A helical minibinder on a rhodanese domain from Psychroflexus

The target is a rhodanese domain-containing protein from the bacterium Psychroflexus, and the binder is a helical minibinder of 80 residues. Every structure and every change in binding described here comes from a structure prediction model's view of the interface; nothing has been measured in the lab.

Target sequence: MEILKNKILKPFVNISIASFLLVSCNFGNSQIEIVTSDEMEYLILADSVQLIDVRSFEDFQNKHIKGAQSIVFDSDFEENIQLLDKTKPVAVYCRTGRRSKECSQILKDQGFTKIYELKGGLEKWEYQDLLIESNTDVEN

Starting binder, the first parent sequence: LKDEGDEIVEKVREIVEKIIERGGDPERARRRAKRIYPFLRTLILLSKENPGDPEIQEELRARARALNRVVDRILQEVLQ

In silico complex, binder last:
């Protein structure tokens, strides 16, 4: 007879579901999200992100988003991002968004748990009152 | 204030996603969602200008909750 299996092991699946979700969070919980200018402006104003500009330092000095840190995407990038708090979200932008995709992947590989990528880069940025520019543009 | 703002933004993103999933116009959905952000900006800036004033902080939090209820009502209407 086969009456055996009925009562012993059925309930364990429910507990394992919770454990499975925790494992997923630990392994793949880092999320790269592409955000709009509106969403990025909110994140900056709410102090929700460590904002980094990965363009050249000269481009940063000429024009950048207020509150951004200059962390150039060069051979020292992986070392320089270690100064950031990996438990807090990081927002990254470049000129067009192309290079920030590579930077986002490096941040994810280095253990950052939440990464926001500005859609369209600085070129598509919509909030002019948050731009820090060289004063040479103002004289005219 | 941050907790309430985060909920609002998350709901606004969900509203836009649901409208697009139902075949709605993505441009119109984004334009409607865009109108929430001036209110959030005002609340955050006032909070930052008055960091040590508990009465202002409580009033700003109450306004954020009221805005969150408006966003929640819109989300519920979209889910219908």
């Amino acid at each position: 007879m086969e009456i055996l299996k009925n009562k012993i092991l059925k309930p364990f699946v429910n507990i394992s579901i919770a454990s499975f979700l925790l494992v997923s969070c630990n392994f793949g919980n880092s999320q790269i999200e592409i955000v709009t200018s509106d969403e990025m402006e909110y994140l900056i104003l709410a102090d929700s992100v460590q904002l980094i500009d990965v363009r050249s330092f000269e481009d940063f000095q000429n024009k950048h988003i207020k509150g951004a840190q200059s962390i150039v995407f060069d051979s020292d990038f992986e070392e320089n991002i270690q100064l950031l708090d990996k438990t807090k979200p990081v927002a990254v932008y470049c000129r067009t968004g192309r290079r920030s995709k590579e930077c986002s992947q490096i941040l994810k590989d280095q253990g950052f748990t939440k990464i926001y990528e500005l859609k369209g880069g600085l070129e598509k940025w919509e909030y002019q009152d948050l731009l820090i520019e060289s004063n040479t543009d103002v004289e005219n | 204030l941050k907790d309430e703002g985060d909920e609002i933004v998350e709901k606004v993103r969900e509203i836009v996603e649901k409208i697009i999933e139902r075949g709605g116009d993505p441009e119109r959905a984004r334009r409607r969602a865009k109108r929430i952000y001036p209110f959030l900006r005002t609340l955050i800036l006032l909070s930052k200008e008055n960091p040590g004033d508990p009465e202002i902080q409580e009033e700003l939090r109450a306004r954020a909750r009221a805005l969150n209820r408006v966003v929640d009502r819109i989300l519920q209407e979209v889910l219908q």

The site on the target poses a mixed chemical problem. Its middle offers something to bury: the ring of Tyr42 and the side chain of Leu45, both on helices. Around them sits a great deal of negative charge, from Glu33 on a strand, Asp38, Glu39 and Glu41 on helices or at their ends, and Asp47 and Glu126 in loops. A binder has to cover the greasy middle while coping with the acidic rim.

The starting binder meets this surface with its first two helices. In each step below, one or more edits are made to the current parent sequence. An edit that improves the prediction becomes part of the next parent; otherwise the parent stays as it is. Each edit is introduced before its result, so there is time to guess.

Step 1. The edit is R13L, in the binder's first helix. In the parent, Arg13 lies against target Glu39 and forms a salt bridge with it. Model output for R13L: impaired binding to the target. The model gives no trustworthy placement for Leu13, so its new contacts cannot be read. A likely reason is that leucine has no charge to pair with Glu39. The parent sequence is kept.

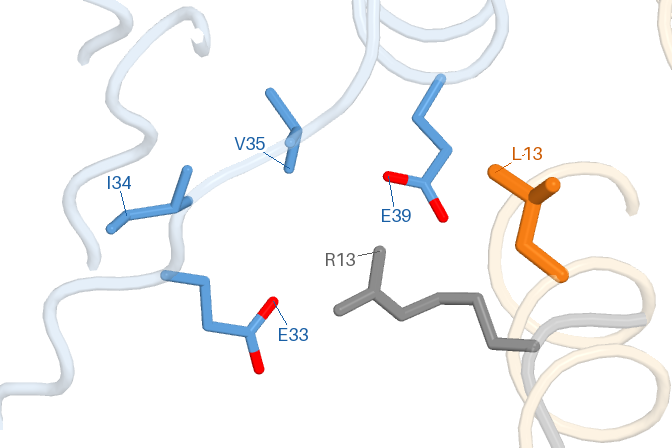
Close-up of R13L, with the old side chain in gray, the new one in orange and target residues Glu33, Ile34, Val35 and Glu39 in blue. Only one of the repeated predictions is pictured each time, with dashes for its possible hydrogen bonds; the description keeps to bonds found in a majority of the models.

Step 2. Three edits arrive together: K2E in helix 1, and L40F and K48E in helix 2. Lys2 rests on target Ser48, Leu40 covers Tyr42, and Lys48 pairs with Asp47 while its side chain also hydrogen-bonds to the backbone of target Leu45. The triple variant's predicted affinity probably sinks below that of the parent sequence, which is kept. None of the new side chains is placed reliably. Putting a negative charge near Asp47 may well contribute, but the three edits cannot be separated here.

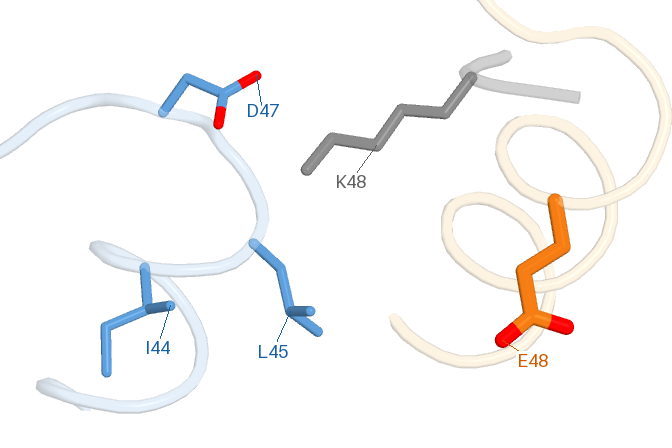
Close-up of K48E, with target residues Ile44, Leu45 and Asp47.

Step 3. The edit is I44W, in helix 2. Ile44 packs against target Tyr42 and Leu45, in the greasy middle of the site. If I44W is applied to the binder, binding is expected to go down, so the parent sequence stands. The model cannot settle where Trp44 goes. Tryptophan is also hydrophobic, so the likelier problem is its size.

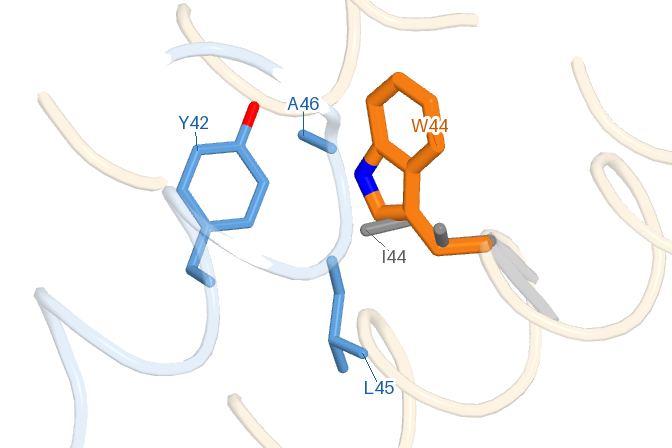
Close-up of I44W, with target residues Tyr42, Leu45 and Ala46.

Step 4. The edit is K34N, in helix 2. Lys34 leans on target Asp38 and forms a salt bridge with Glu126. Carrying K34N, the binder is predicted to be impaired in binding in relation to the parent sequence, which carries on unchanged. The position of Asn34 is uncertain. Asparagine is polar but neutral, so the lost positive charge is the probable cause.

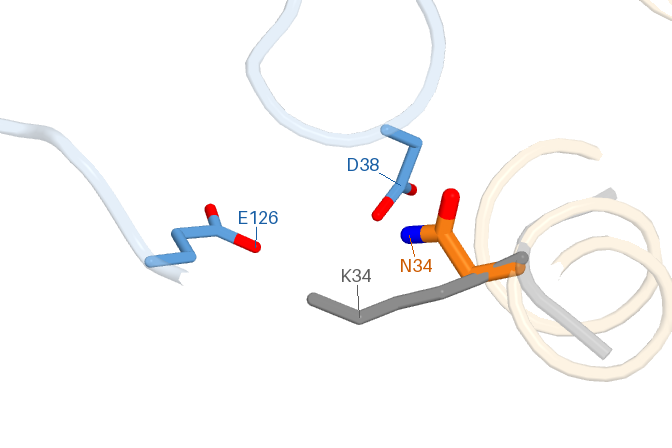
Close-up of K34N, with target residues Asp38 and Glu126.

Step 5. Three edits come together: K2F, K34H and L45Y. Lys2 touches Ser48, Lys34 serves Asp38 and Glu126, and the binder's Leu45 meets the target's own Leu45. Model output for the triple variant: essentially unaltered binding to the target, so the parent sequence is retained. The binder now sits differently, however. Tyr45 packs against target Phe57, Phe60 and Gln61 and hydrogen-bonds to the backbone of Gln61; His34 contacts Asp76 and hydrogen-bonds to it; Phe2 finds no lasting partner. Because the pose has changed, the result says little about what these positions need at the original site.

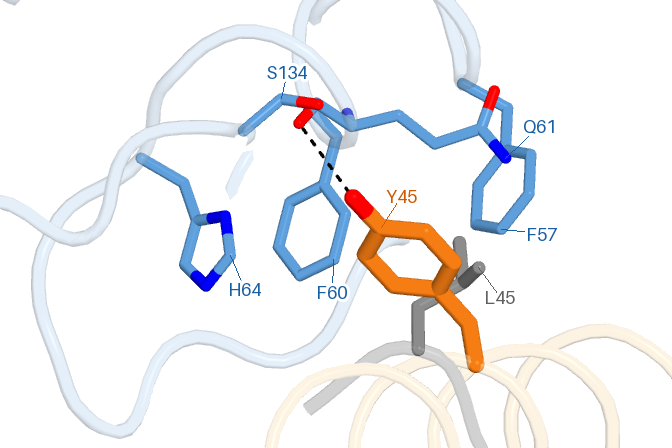
Close-up of L45Y, with target residues Phe57, Phe60, Gln61, His64 and Ser134.

Step 6. The edit is R41I, in helix 2. Arg41 packs on target Glu41 and Leu45 and forms a salt bridge with Glu41. The R41I variant's predicted affinity probably sinks below that of the parent sequence, which remains in place. Ile41 has no dependable modelled position. Isoleucine could still touch Leu45, but it cannot pair with Glu41, and that is the likely cost.

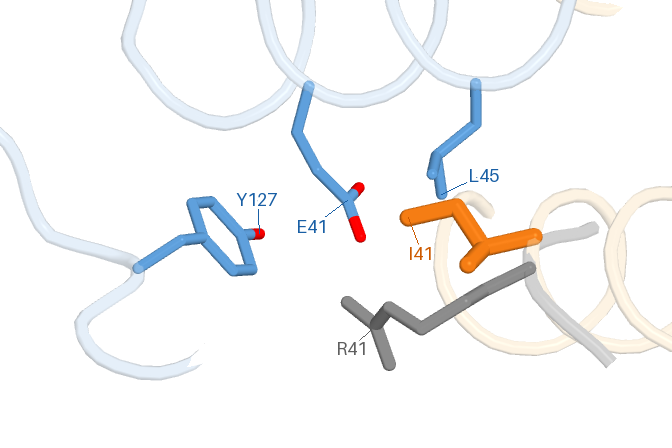
Close-up of R41I, with target residues Glu41, Leu45 and Tyr127.

Step 7. The edit is K34Q, which returns to the lysine that contacts Asp38 and pairs with Glu126. If K34Q is applied to the binder, binding is predicted to go down, and the parent sequence is kept. Gln34 is not placed with confidence. Glutamine is longer than asparagine but just as neutral, which again points to charge as the likely requirement.

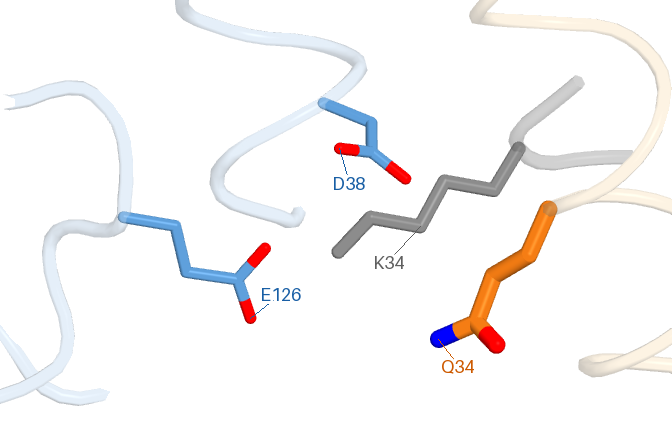
Close-up of K34Q, with target residues Asp38 and Glu126.

Step 8. The edit is D6S, near the start of helix 1. Asp6 hydrogen-bonds to target Tyr42 through both its backbone and its side chain. Carrying D6S, the binder is predicted to be about unchanged in binding in relation to the parent sequence, which is not replaced. Ser6 keeps both kinds of hydrogen bond to Tyr42, which probably explains the tie. The pose shifts a little: Lys2 trades its contact with Ser48 for a hydrogen bond to the backbone of Ala46, and Tyr37 moves off Glu39.

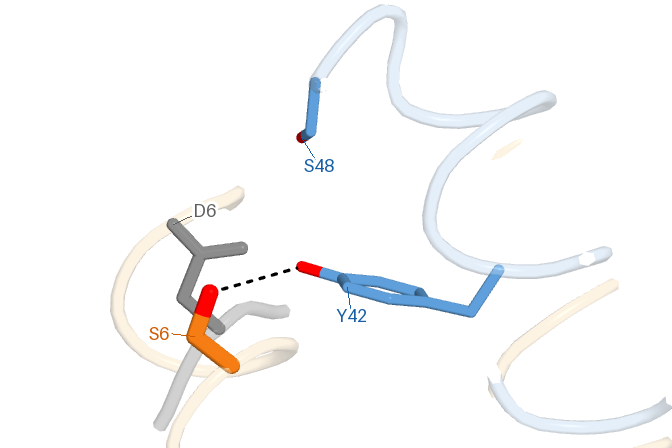
Close-up of D6S, with target residues Tyr42 and Ser48.

Step 9. The edit is G5D, also near the start of helix 1. Gly5 has no side chain to offer; its backbone hydrogen-bonds to target Tyr42. Model output for G5D: impaired binding to the target. The parent sequence stays, and Asp5 has no clear placement. The likely trouble is an added, negatively charged side chain beside an already acidic surface.

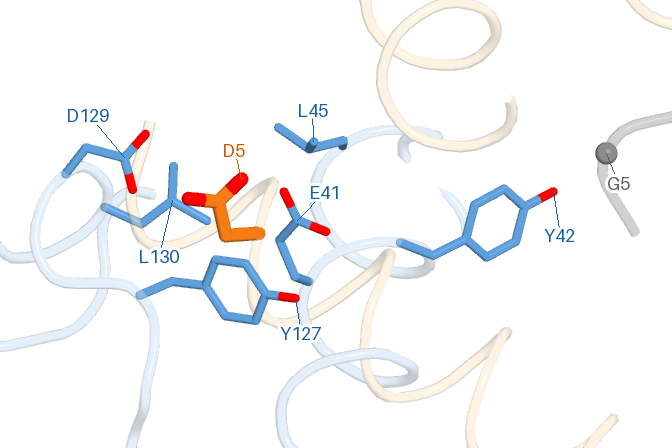
Close-up of G5D, with target residues Glu41, Tyr42, Leu45, Tyr127, Asp129 and Leu130.

Step 10. The edit is Y37F, in helix 2. Tyr37 packs against target Asp38, Glu39 and Tyr42, with no hydrogen bond seen from its hydroxyl. The Y37F variant's predicted affinity probably rises above that of the parent sequence, so Y37F is carried forward into a new parent. Phe37 keeps all three contacts, and after a small shift Arg13 gains a hydrogen bond to the backbone of target Ile34. Plausibly, the ring matters here and the hydroxyl was never put to use.

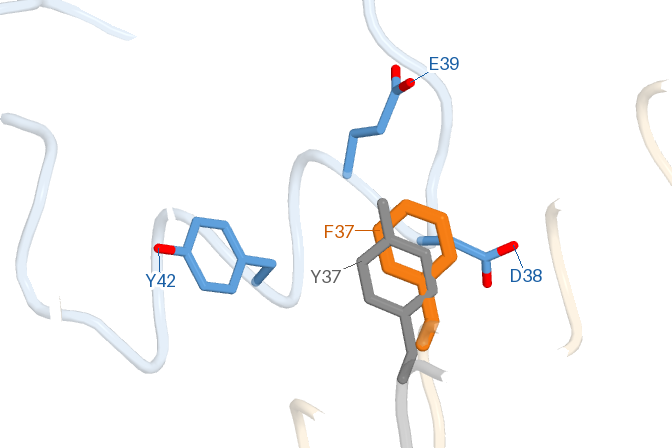
Close-up of Y37F, with target residues Asp38, Glu39 and Tyr42.

Step 11. Three edits are made together on the new parent: D6R, R13K and K34V. Asp6 holds Tyr42; Arg13 now forms salt bridges with Glu33 and Glu39 and bonds to the backbone of Ile34; Lys34 pairs with Asp38 and Glu126. If all three are applied to the binder, binding is predicted to go down sharply, and the parent sequence is kept. No new side chain is reliably placed. The loss of charge at position 34 may be part of the reason, but this step cannot divide the blame.

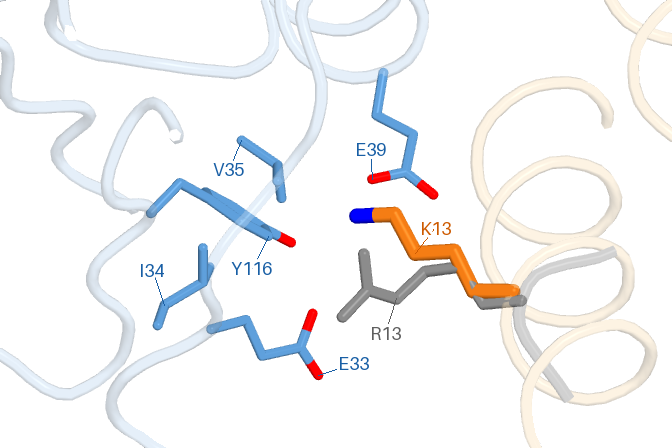
Close-up of R13K, with target residues Glu33, Ile34, Val35, Glu39 and Tyr116.

Step 12. The edit is F37L. Phe37, brought in at step 10, packs on target Asp38, Glu39 and Tyr42. Carrying F37L, the binder is predicted to be severely impaired in binding in relation to the parent sequence, which stays. Where Leu37 sits is unclear. Leucine is hydrophobic but has no aromatic ring, so the ring itself seems to be what this spot needs.

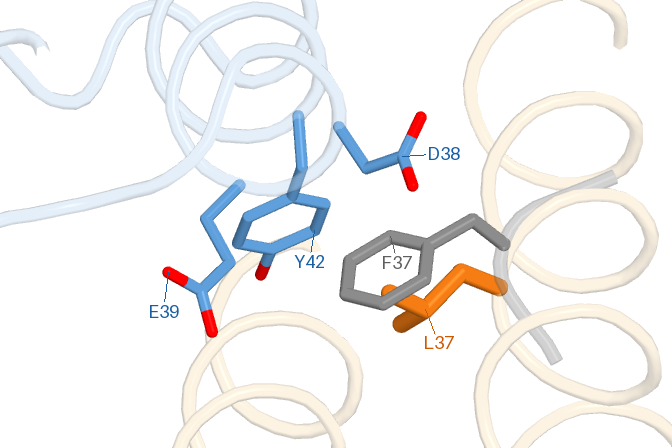
Close-up of F37L, with target residues Asp38, Glu39 and Tyr42.

Step 13. The edit is L40F, seen earlier within a group and now alone. Leu40 packs on target Tyr42. Model output for L40F: strongly impaired binding to the target, leaving the parent sequence in place. Phe40 gets no firm position. The larger ring probably does not fit where leucine does.

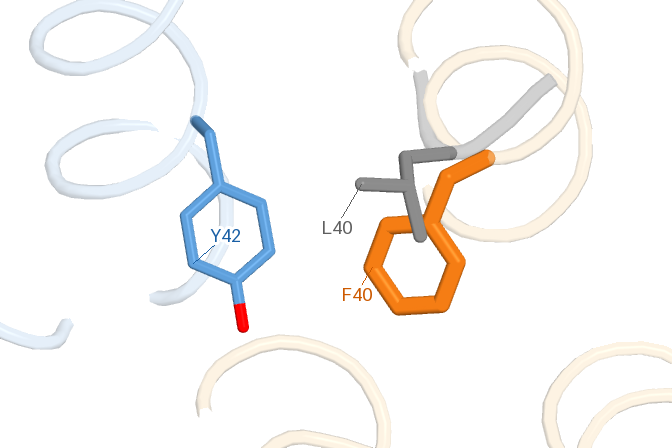
Close-up of L40F, with target residue Tyr42.

Step 14. The edit is K34V, also now alone. Lys34 forms salt bridges with target Asp38 and Glu126. The K34V variant's predicted affinity probably sinks far below that of the parent sequence, which is kept. Val34 is not confidently modelled. Valine cannot answer two acidic residues, and this one change is enough for a large predicted loss. The effects of D6R and R13K in step 11 therefore remain unknown.

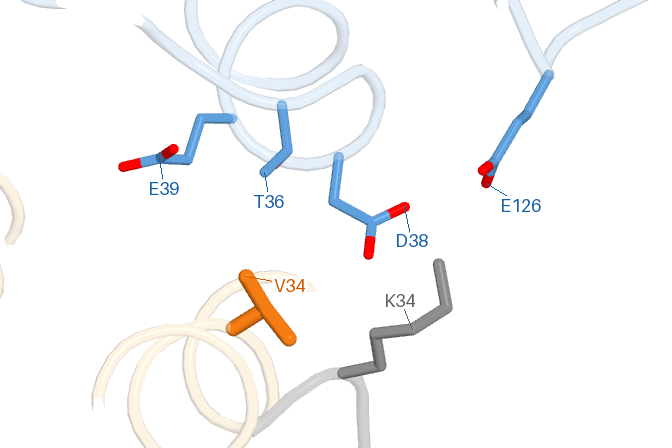
Close-up of K34V, with target residues Thr36, Asp38, Glu39 and Glu126.

Step 15. The edit is R13V. Arg13 pairs with target Glu33 and Glu39 and hydrogen-bonds to the backbone of Ile34. If R13V is applied to the binder, binding is expected to go down by a wide margin, so the parent sequence holds. The model offers no secure position for Val13. As with leucine in step 1, the missing charge is the likely reason.

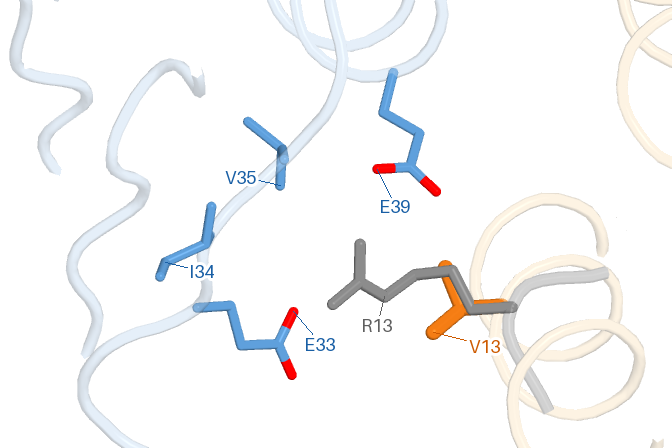
Close-up of R13V, with target residues Glu33, Ile34, Val35 and Glu39.

Step 16. Three edits come together: V9Y in helix 1, and P38R and T42D in helix 2. Val9 packs on target Tyr42, while Pro38 and Thr42 have no steady contact with the target. Carrying all three, the binder is predicted to be greatly improved in binding in relation to the parent sequence, and they are carried forward together. Tyr9 now packs on Glu39, Tyr42, Leu43 and Tyr116 and hydrogen-bonds to Glu33. Arg38 only grazes Tyr127, and Asp42 touches nothing on the target. Elsewhere, Lys2 gains a hydrogen bond to Ser48, and Arg13 packs on Glu33. The contacts point to the larger, aromatic Tyr9 as a likely contributor, but no variant isolates it.

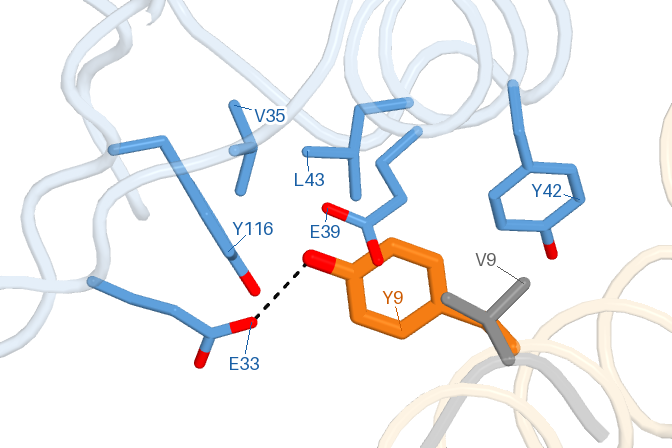
Close-up of V9Y, with target residues Glu33, Val35, Glu39, Tyr42, Leu43 and Tyr116.

Step 17. The edit is D53N, in a loop of the binder. Asp53 has no steady contact with the target. Model output for D53N: roughly unaltered binding to the target, and the parent sequence is kept. Asn53 makes no steady contact either, which fits the lack of effect.

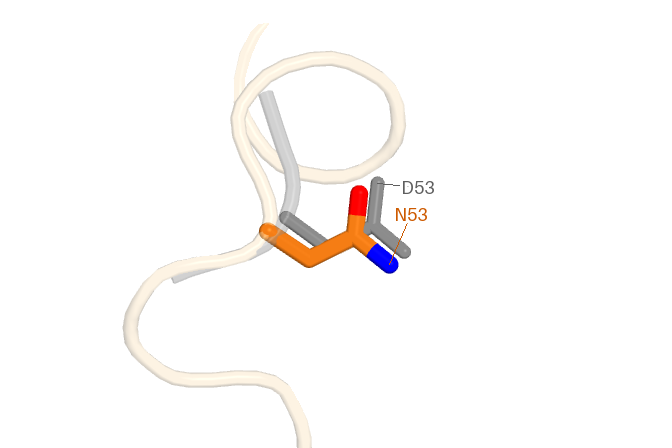
Close-up of D53N, where no target residue is near enough to be drawn.

Step 18. The edit is A33S, in helix 2. Ala33 does not contact the target. The A33S variant's predicted affinity probably rises above that of the parent sequence, and A33S is carried forward. Ser33 makes no steady contact with the target either, so the contacts do not explain the gain.

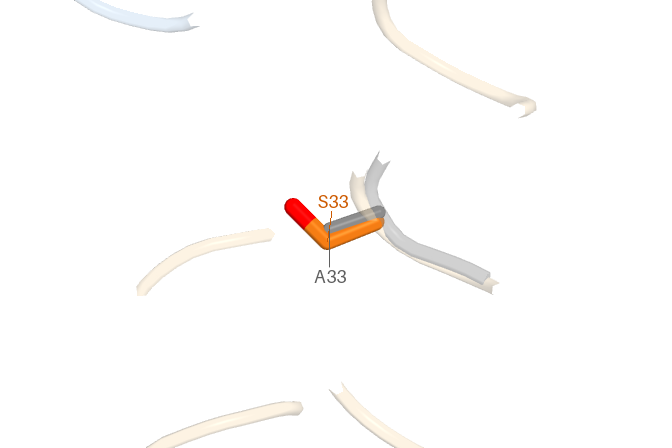
Close-up of A33S, where no target residue is near enough to be drawn.

The best design overall is the one from step 18. It combines Y37F, V9Y, P38R, T42D and A33S, and is predicted to bind far better than the starting binder.

Final binder sequence: LKDEGDEIYEKVREIVEKIIERGGDPERARRRSKRIFRFLRDLILLSKENPGDPEIQEELRARARALNRVVDRILQEVLQ

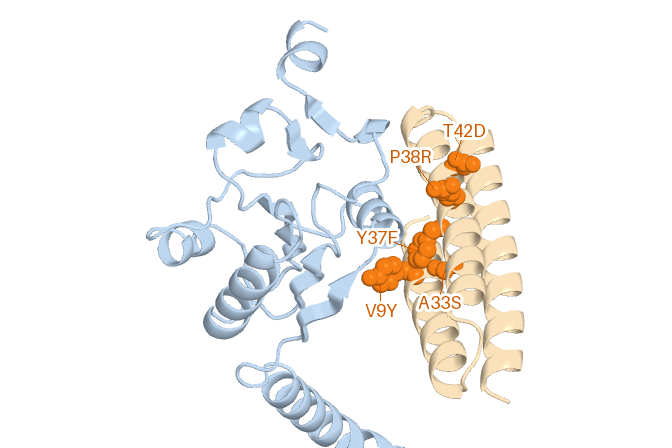
The whole final complex, with the target in pale blue, the binder in pale orange and the side chains that differ from the start as orange spheres.

What does this target want from a binder? Above all, the predictions favor positive charge facing the acidic rim. Position 13 favors arginine, which pairs with Glu33 and Glu39; leucine and valine both fail there, and lysine was never tested alone. Position 34 favors lysine, between Asp38 and Glu126; asparagine, glutamine and valine all lose, and histidine held level only alongside other edits in a different pose. Position 41 favors arginine, which in the final model pairs with Glu41 and Asp129. Lys48, paired with Asp47, looks worth keeping, though its replacement was tried only within a group. Arg38 forms a salt bridge with Glu126 in the final model, but its own share of the gain is unknown.

Around Tyr42 and Leu45, the predictions favor hydrophobic side chains of the right shape. Position 37 wants an aromatic ring, with phenylalanine ahead of tyrosine and leucine far behind. Position 40 prefers leucine to phenylalanine, and position 44 prefers isoleucine to tryptophan, so extra bulk is a risk at both. Tyrosine at position 9 looks promising, with the caution that it came with two other edits.

At the start of helix 1, glycine suits position 5, and either aspartate or serine can hold Tyr42 from position 6. The things to avoid are neutral replacements for the key basic residues, a new acidic side chain at position 5, and oversized rings at positions 40 and 44. Away from the interface, D53N changes little while A33S helps for no visible reason, a reminder that contacts do not account for everything the model predicts.